Side-chain swaps in a nanobody against ribosomal protein bS20

The starting design is a 122-residue nanobody modelled against the helical face of small ribosomal subunit protein bS20 from Synechococcus sp. All structures, and every gain, loss or lack of change described here, are computed rather than measured.

Target: MANNKSSKKRVEIGERNRLQNKAYKSALRTLMKRCFTACSAYIEAPGDEAKTTLTTSLNAAFSKIDKAVKRGVMHRNAGAHQKSRLSIAVKRAIEPSVS

Starting nanobody: QVQLQESGGGLVQAGGSLRLSCAASGNLSRVYAMGWYRQAPGKEREFVAGIRNDGKTNYADSVKGRFTISRDNAKNTVYLQMNSLKPEDTAVYYCAVVKYDEYDPYIFYRYWGQGTQVTVSS

A model of the two together, with the target as the first chain:
Amino acid sequence: MANNKSSKKRVEIGERNRLQNKAYKSALRTLMKRCFTACSAYIEAPGDEAKTTLTTSLNAAFSKIDKAVKRGVMHRNAGAHQKSRLSIAVKRAIEPSVS
Amino acid sequence: QVQLQESGGGLVQAGGSLRLSCAASGNLSRVYAMGWYRQAPGKEREFVAGIRNDGKTNYADSVKGRFTISRDNAKNTVYLQMNSLKPEDTAVYYCAVVKYDEYDPYIFYRYWGQGTQVTVSS
Repeated sequence: MANNKSSKKRVEIGERNRLQNKAYKSALRTLMKRCFTACSAYIEAPGDEAKTTLTTSLNAAFSKIDKAVKRGVMHRNAGAHQKSRLSIAVKRAIEPSVS
Repeated sequence: QVQLQESGGGLVQAGGSLRLSCAASGNLSRVYAMGWYRQAPGKEREFVAGIRNDGKTNYADSVKGRFTISRDNAKNTVYLQMNSLKPEDTAVYYCAVVKYDEYDPYIFYRYWGQGTQVTVSS
């Protein structure tokens, strides 16, 4: 039943795509966590070095999200949501808020 | 929401010491850190010292070794011991509290006191 070359090739392509998507999502989670950690570090001890680390990590996470959307690993709406989440966290860490 | 009252400012000669206090009241849930900032005339507000809810302290390079931040959890009060004061330490000192958001722990809010003047004469 599932012995033809077309069926076997389809199984192999599916497994490669699954592994690539898993690696992408894992890398994205790491970059997002790095950015959130940099936000906490900045709010604890503001300074130029901490701000550079924060902005560098934000840019890295944005780049990875854009690539994930381009590759079809992530829907455009999900990408926009995660970017918004990161942007809000960075804004609150850098800018004072008044209640 | 959060109310902060600084005290302990004043006029002191260079080389002298002052101890600032900041009493926090109101909604103190989800406090992440408390600290001190300062603002000299014509300059931006800058970080001086901070203490996390777990006790870790951080200091600006310009005050390391001269200033010490501490906390009394029973009184919700943070202190700044300022030793070896210099004319460049002259500023309004503001207490700050950092809280994290109720729903997203990666979102922070910073609340300010009204400030206390510290003047260091040469």

Numbering is sequential along each chain, not by an antibody scheme. The binder's CDR3 lies across target residues F36, S40, I43 and the stretch from R85 to A93. Binder Y32 in CDR1 and R52 in CDR2 meet target E44, while the framework touches target A45, P46 and P96. Each mutant is built on and compared with the incumbent, the best design so far. All swaps are in the binder.

1. Y106->W/F108->G, both in CDR3, gives a much poorer predicted binder. Y106 rests on target F36, and F108 on target S40 and I43, but the mutant cannot be placed reliably. Glycine removes a ring and loosens the backbone, while tryptophan adds bulk; either could be responsible.

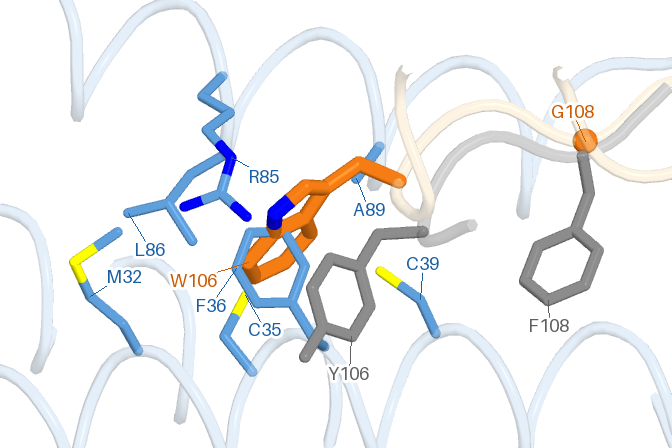
Y106->W/F108->G laid onto the starting pose near target F36 and R85, with old side chains gray, new ones orange and target residues blue. In every panel, a dashed line is a polar contact in that particular model; the description keeps to bonds found in a majority of the models.

2. D104->Y, in CDR3, leaves the modelled interaction about as strong. The aspartate's salt bridge to target R85 disappears, tyrosine finds no steady partner, and binder F47 loses target A45. The bridge seems dispensable here, perhaps because water competes for these charges.

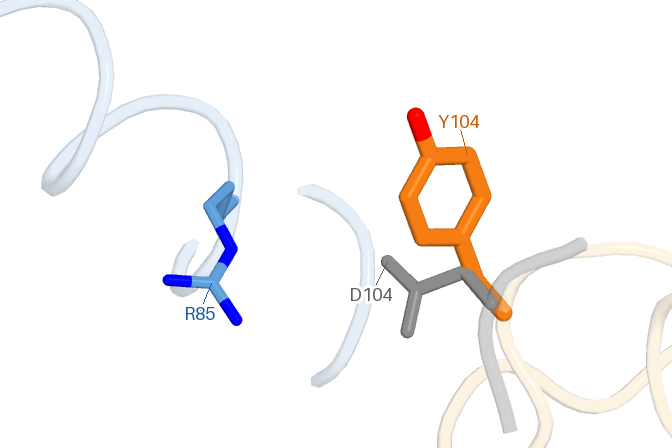
D104->Y beside target R85.

3. With R110->W, in CDR3, the nanobody is predicted to bind far more tightly. Arginine hydrogen bonds to the backbone of target A93. Tryptophan instead bonds to the backbone of R92 and packs against I43, E95 and P96, probably because its broad ring covers nonpolar surface while still offering a hydrogen-bond donor. Binder Y37 gains target P96, although binder F47 and N58 lose A45 and binder V98 loses I43. This mutant becomes the incumbent.

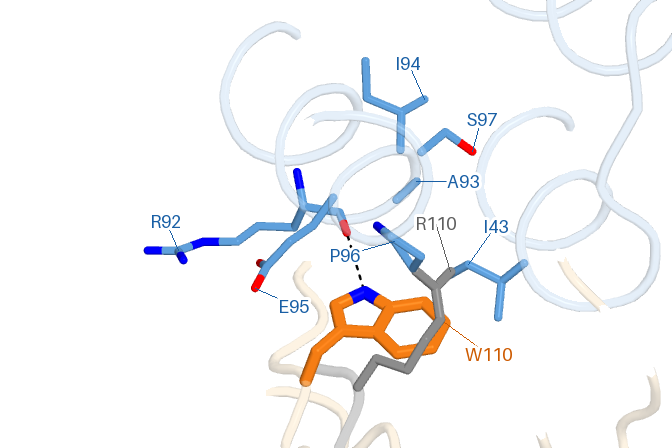
R110->W among target I43, R92, E95 and P96.

4. A33->M/Y106->N makes the modelled interaction stronger. In CDR1, methionine reaches target I43 and E44, where alanine had no steady contact. Asparagine keeps the contact with target F36, while binder V98 and F108 pick up I43 and S40. Fuller packing around I43 may explain the gain, but the two effects cannot be separated. Both swaps are carried forward.

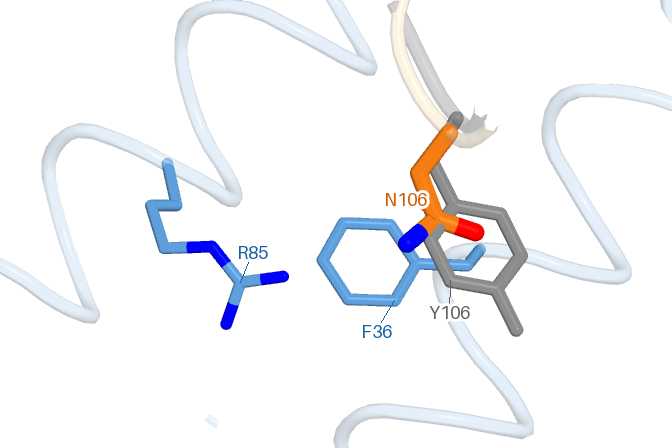
Y106->N beside target F36 and R85.

5. Y32->R/I107->V is expected to be a weaker binder. Arginine forms a salt bridge with target E44, replacing tyrosine's hydrogen bond and its packing on I43 and E44. In CDR3, the shorter valine only grazes target I88 and R92, whereas isoleucine sits against I88 and A89. The new charge pair apparently cannot make up for thinner packing.

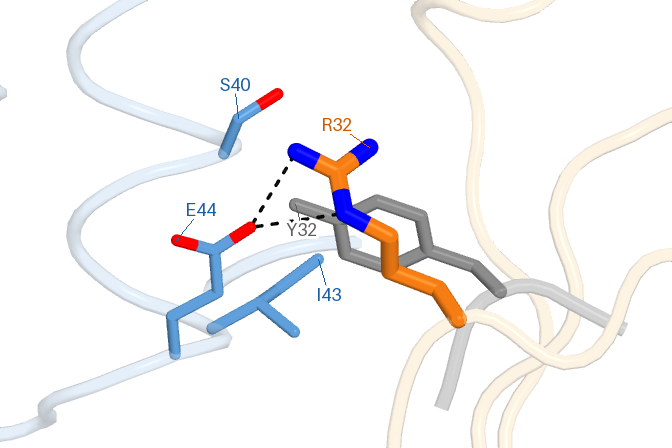
Y32->R near target S40, I43 and E44.

6. Y32->W leaves predicted binding essentially unchanged. Tryptophan gives up the hydrogen bond to target E44 but lies against S40, I43 and E44. Wider ring contact may offset the lost bond. The incumbent keeps its tyrosine.

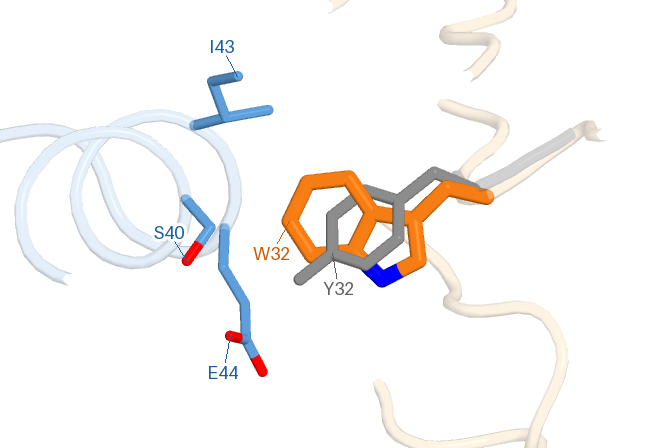
Y32->W against target S40, I43 and E44.

7. After N58->R, in CDR2, the modelled interaction gets weaker. Both side chains pack on target E44, and arginine forms no salt bridge despite its opposite charge. The contacts do not explain the loss.

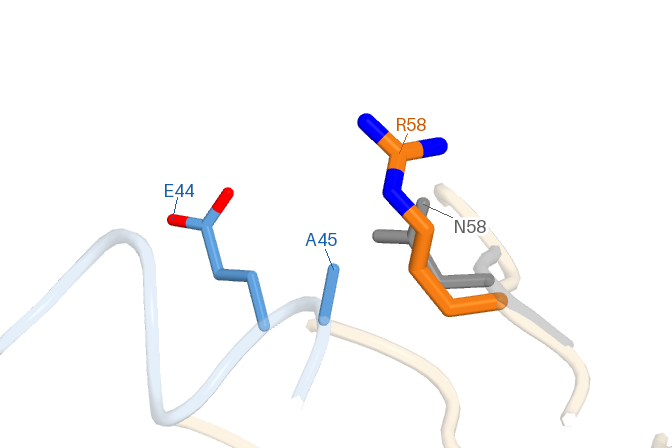
N58->R near target E44 and A45.

8. N106->L/W110->F is predicted to bind much more weakly. Leucine still touches target F36. Phenylalanine keeps I43 and P96 but loses E95 and cannot hydrogen bond to the R92 backbone. Binder Y32, M33 and I107 also lose target I43, E44 and I88 respectively, while binder R45 and N58 gain S97 and A45. This suggests a shifted fit, with neither swap clearly to blame.

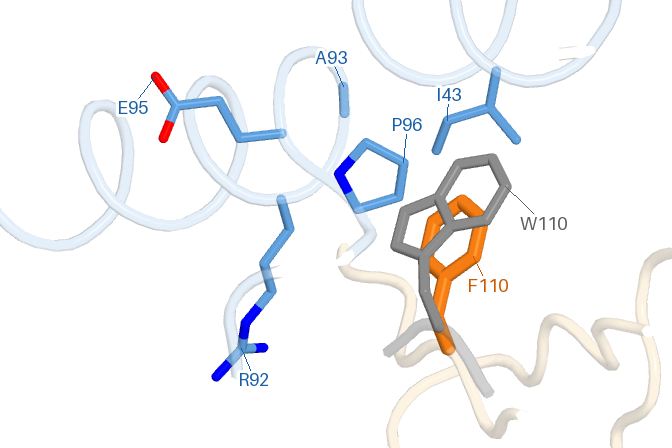
W110->F among target I43, R92, E95 and P96.

9. F108->W yields a poorer predicted binder. The larger ring still packs on target S40 and I43, but binder M33 loses E44 and binder V98 loses I43. The extra bulk may push neighbouring side chains off the helix.

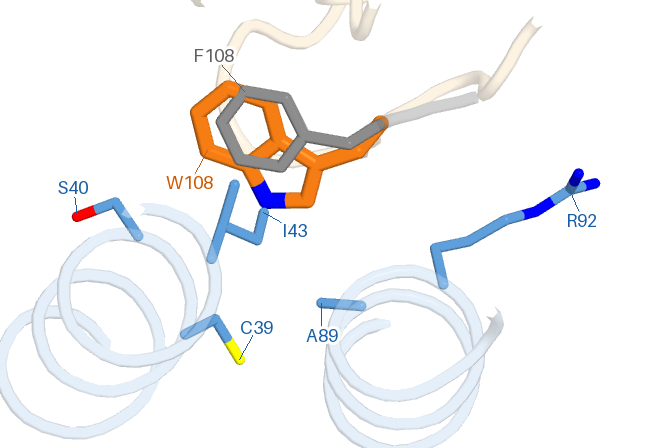
F108->W near target S40, I43, A89 and R92.

10. With N58->Q/N106->D, the modelled interaction gets weaker. Glutamine stays on target E44, and aspartate keeps F36 while adding a salt bridge to R85. The contacts do not account for the decline, though they show that an added charge pair is no guarantee of improvement.

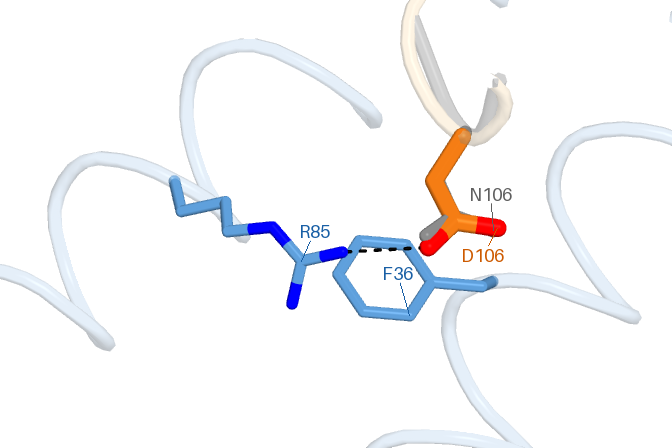
N106->D beside target F36 and R85.

11. D104->Y/F108->E is expected to be a far weaker binder. The swaps remove the bridge to target R85 and the ring against S40 and I43, and no dependable pose emerges. Since D104->Y alone was neutral in an earlier design, suspicion falls on the glutamate, which brings a charge to a largely nonpolar site.

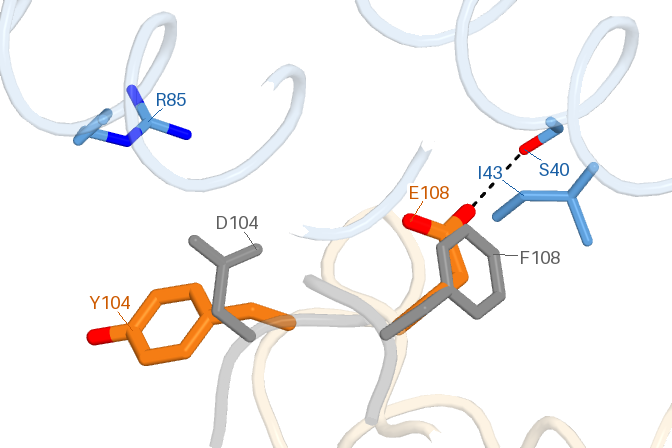
F108->E and D104->Y with target S40, I43 and R85.

12. V98->Y/Y109->F, both in CDR3, produces a much poorer predicted binder. In the incumbent, V98 touches target I43 and Y109 lies on target R92; the mutant's placement is too uncertain to assign contacts. Tyrosine may crowd the space valine fills, although the hydroxyl lost at 109 could also matter.

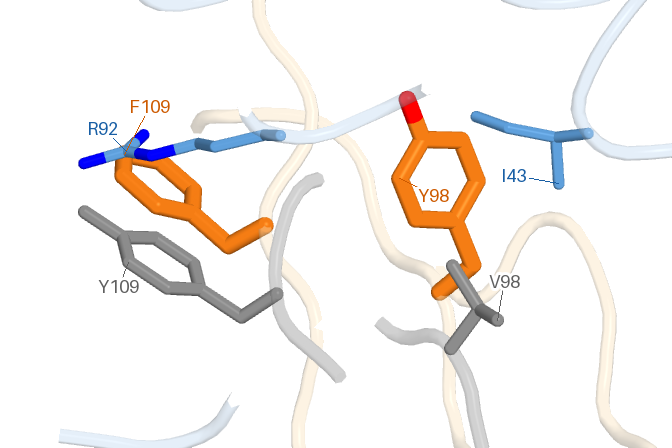
V98->Y/Y109->F with target I43 and R92.

13. T57->I/Y109->T is predicted to bind more tightly. Position 57, in CDR2, has no steady target contact before or after. At 109, threonine replaces ring packing on target R92 with a hydrogen bond. Binder I107 now packs on R92 and the F108 backbone bonds to it, while M33 loses target E44. The smaller residue may let CDR3 close around R92, but an indirect effect of I57 remains possible. Both swaps enter the incumbent.

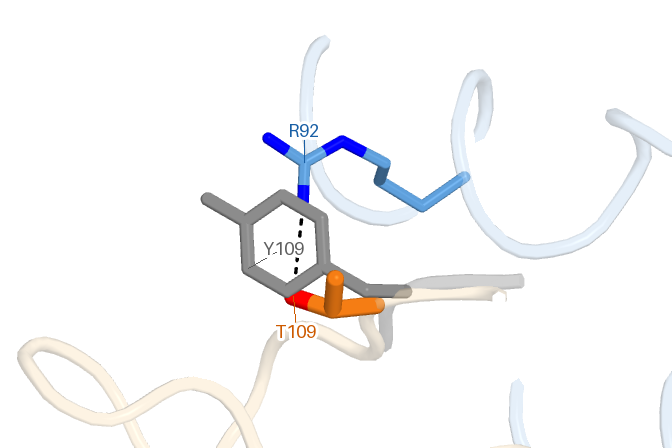
Y109->T beside target R92.

14. N53->D/E102->S makes no appreciable difference to the modelled interaction. Neither position, in CDR2 and CDR3 respectively, holds a steady target contact in either form, which probably explains the tolerance. Neither swap is kept.

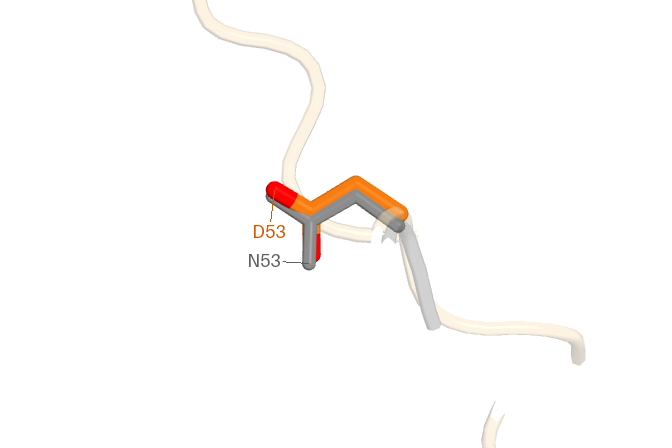
N53->D, with no target residue close enough to draw.

15. N53->D alone is an equally good predicted binder. The new charge again has no target partner, so the previous result is unlikely to conceal two opposing effects. The incumbent stays.

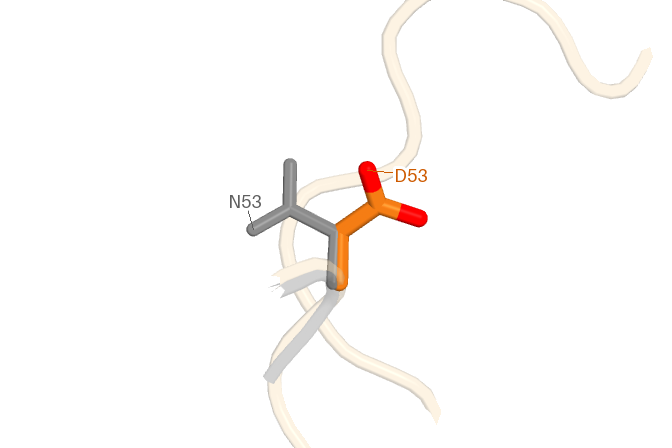
N53->D as a single swap, with no target residue within drawing range.

16. V98->F/W110->F is expected to be a weaker binder. F98 keeps target I43 and adds P96. F110 packs on R92, E95 and P96 but loses I43 and the backbone hydrogen bond. The ring at 98 may be intruding on space that 110 otherwise uses.

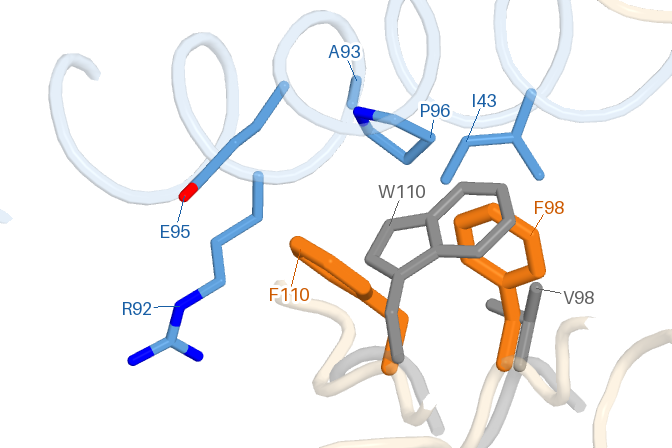
W110->F and V98->F among target I43, R92, E95 and P96.

17. With N106->V/W110->F, predicted binding holds about level. Valine keeps target F36, and phenylalanine keeps I43 and P96 without E95 or the bond to R92. Binder Y37 loses P96, but binder R45 gains S97, I107 gains R85, and W112 bonds to the P96 backbone. These additions may compensate, so phenylalanine at 110 is tolerable in some settings. The incumbent is unchanged.

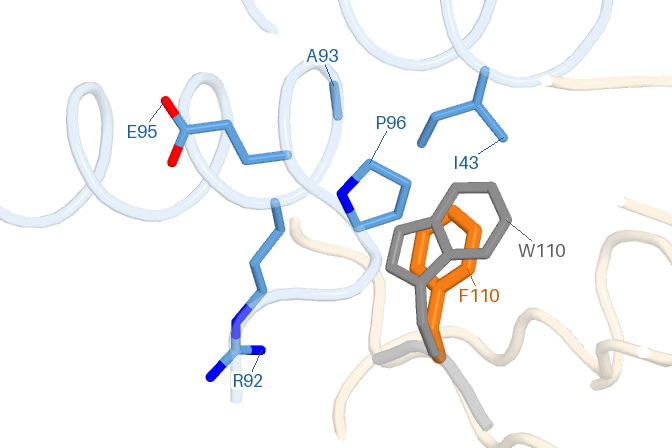
W110->F near target I43, R92, E95 and P96.

18. Y32->N makes the modelled interaction much weaker. Asparagine preserves the hydrogen bond to target E44 but not the packing, and binder T109 loses its bond to R92. Together with the neutral tryptophan swap, this suggests that the ring matters more than the hydrogen bond.

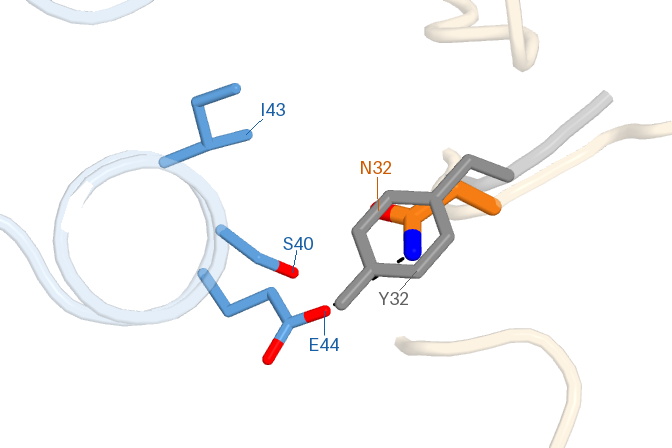
Y32->N near target S40, I43 and E44.

19. N106->S is predicted to bind about as tightly as the incumbent. Serine maintains contact with target F36 and adds a hydrogen bond to R85 without evident benefit. Either small polar residue seems to fit, and asparagine stays.

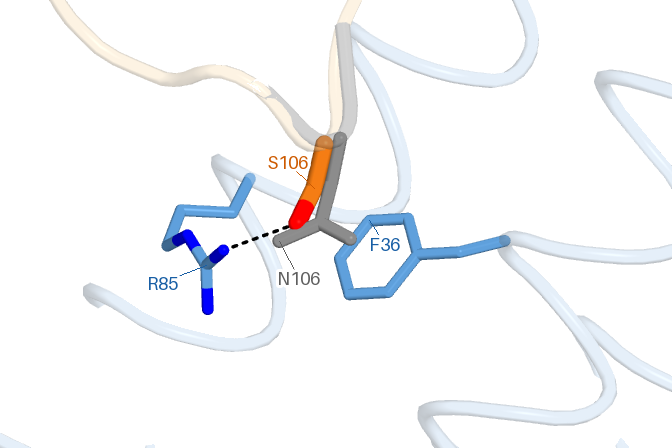
N106->S beside target F36 and R85.

The best design overall is mutant 13, carrying A33->M/T57->I/Y106->N/Y109->T/R110->W. It is a far better predicted binder than the start, and its interface is modelled with confidence.

Final nanobody: QVQLQESGGGLVQAGGSLRLSCAASGNLSRVYMMGWYRQAPGKEREFVAGIRNDGKINYADSVKGRFTISRDNAKNTVYLQMNSLKPEDTAVYYCAVVKYDEYDPNIFTWYWGQGTQVTVSS

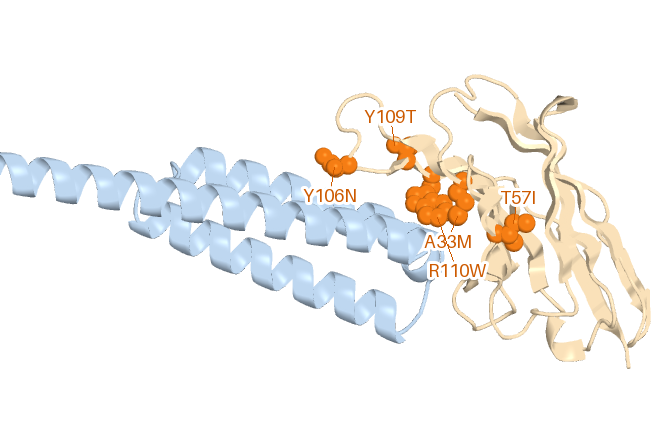
The final complex, with the target pale blue, the binder pale orange and side chains changed from the start as orange spheres.

The predictions favor close, uncrowded packing around target I43, supplied by binder M33, V98, F108 and W110. Tryptophan at 110 gives the clearest single gain, spanning target I43 to P96 and bonding to the R92 backbone. Position 108 does best as phenylalanine, and 32 needs an aromatic ring against target E44, beside the salt bridge from binder R52. Around target R92, the favored arrangement is isoleucine at 107, a small hydrogen-bonding threonine at 109 and a salt bridge from D101. Asparagine or serine suffices at 106, against target F36.

The predictions argue against shrinking 32, lengthening 58, placing a ring at 98, or making 108 larger, tiny or charged, though several of these warnings rest on paired swaps. Extra bonds to target R85 bring no evident reward, and new charge pairs appear to be a poor substitute for well-fitted packing.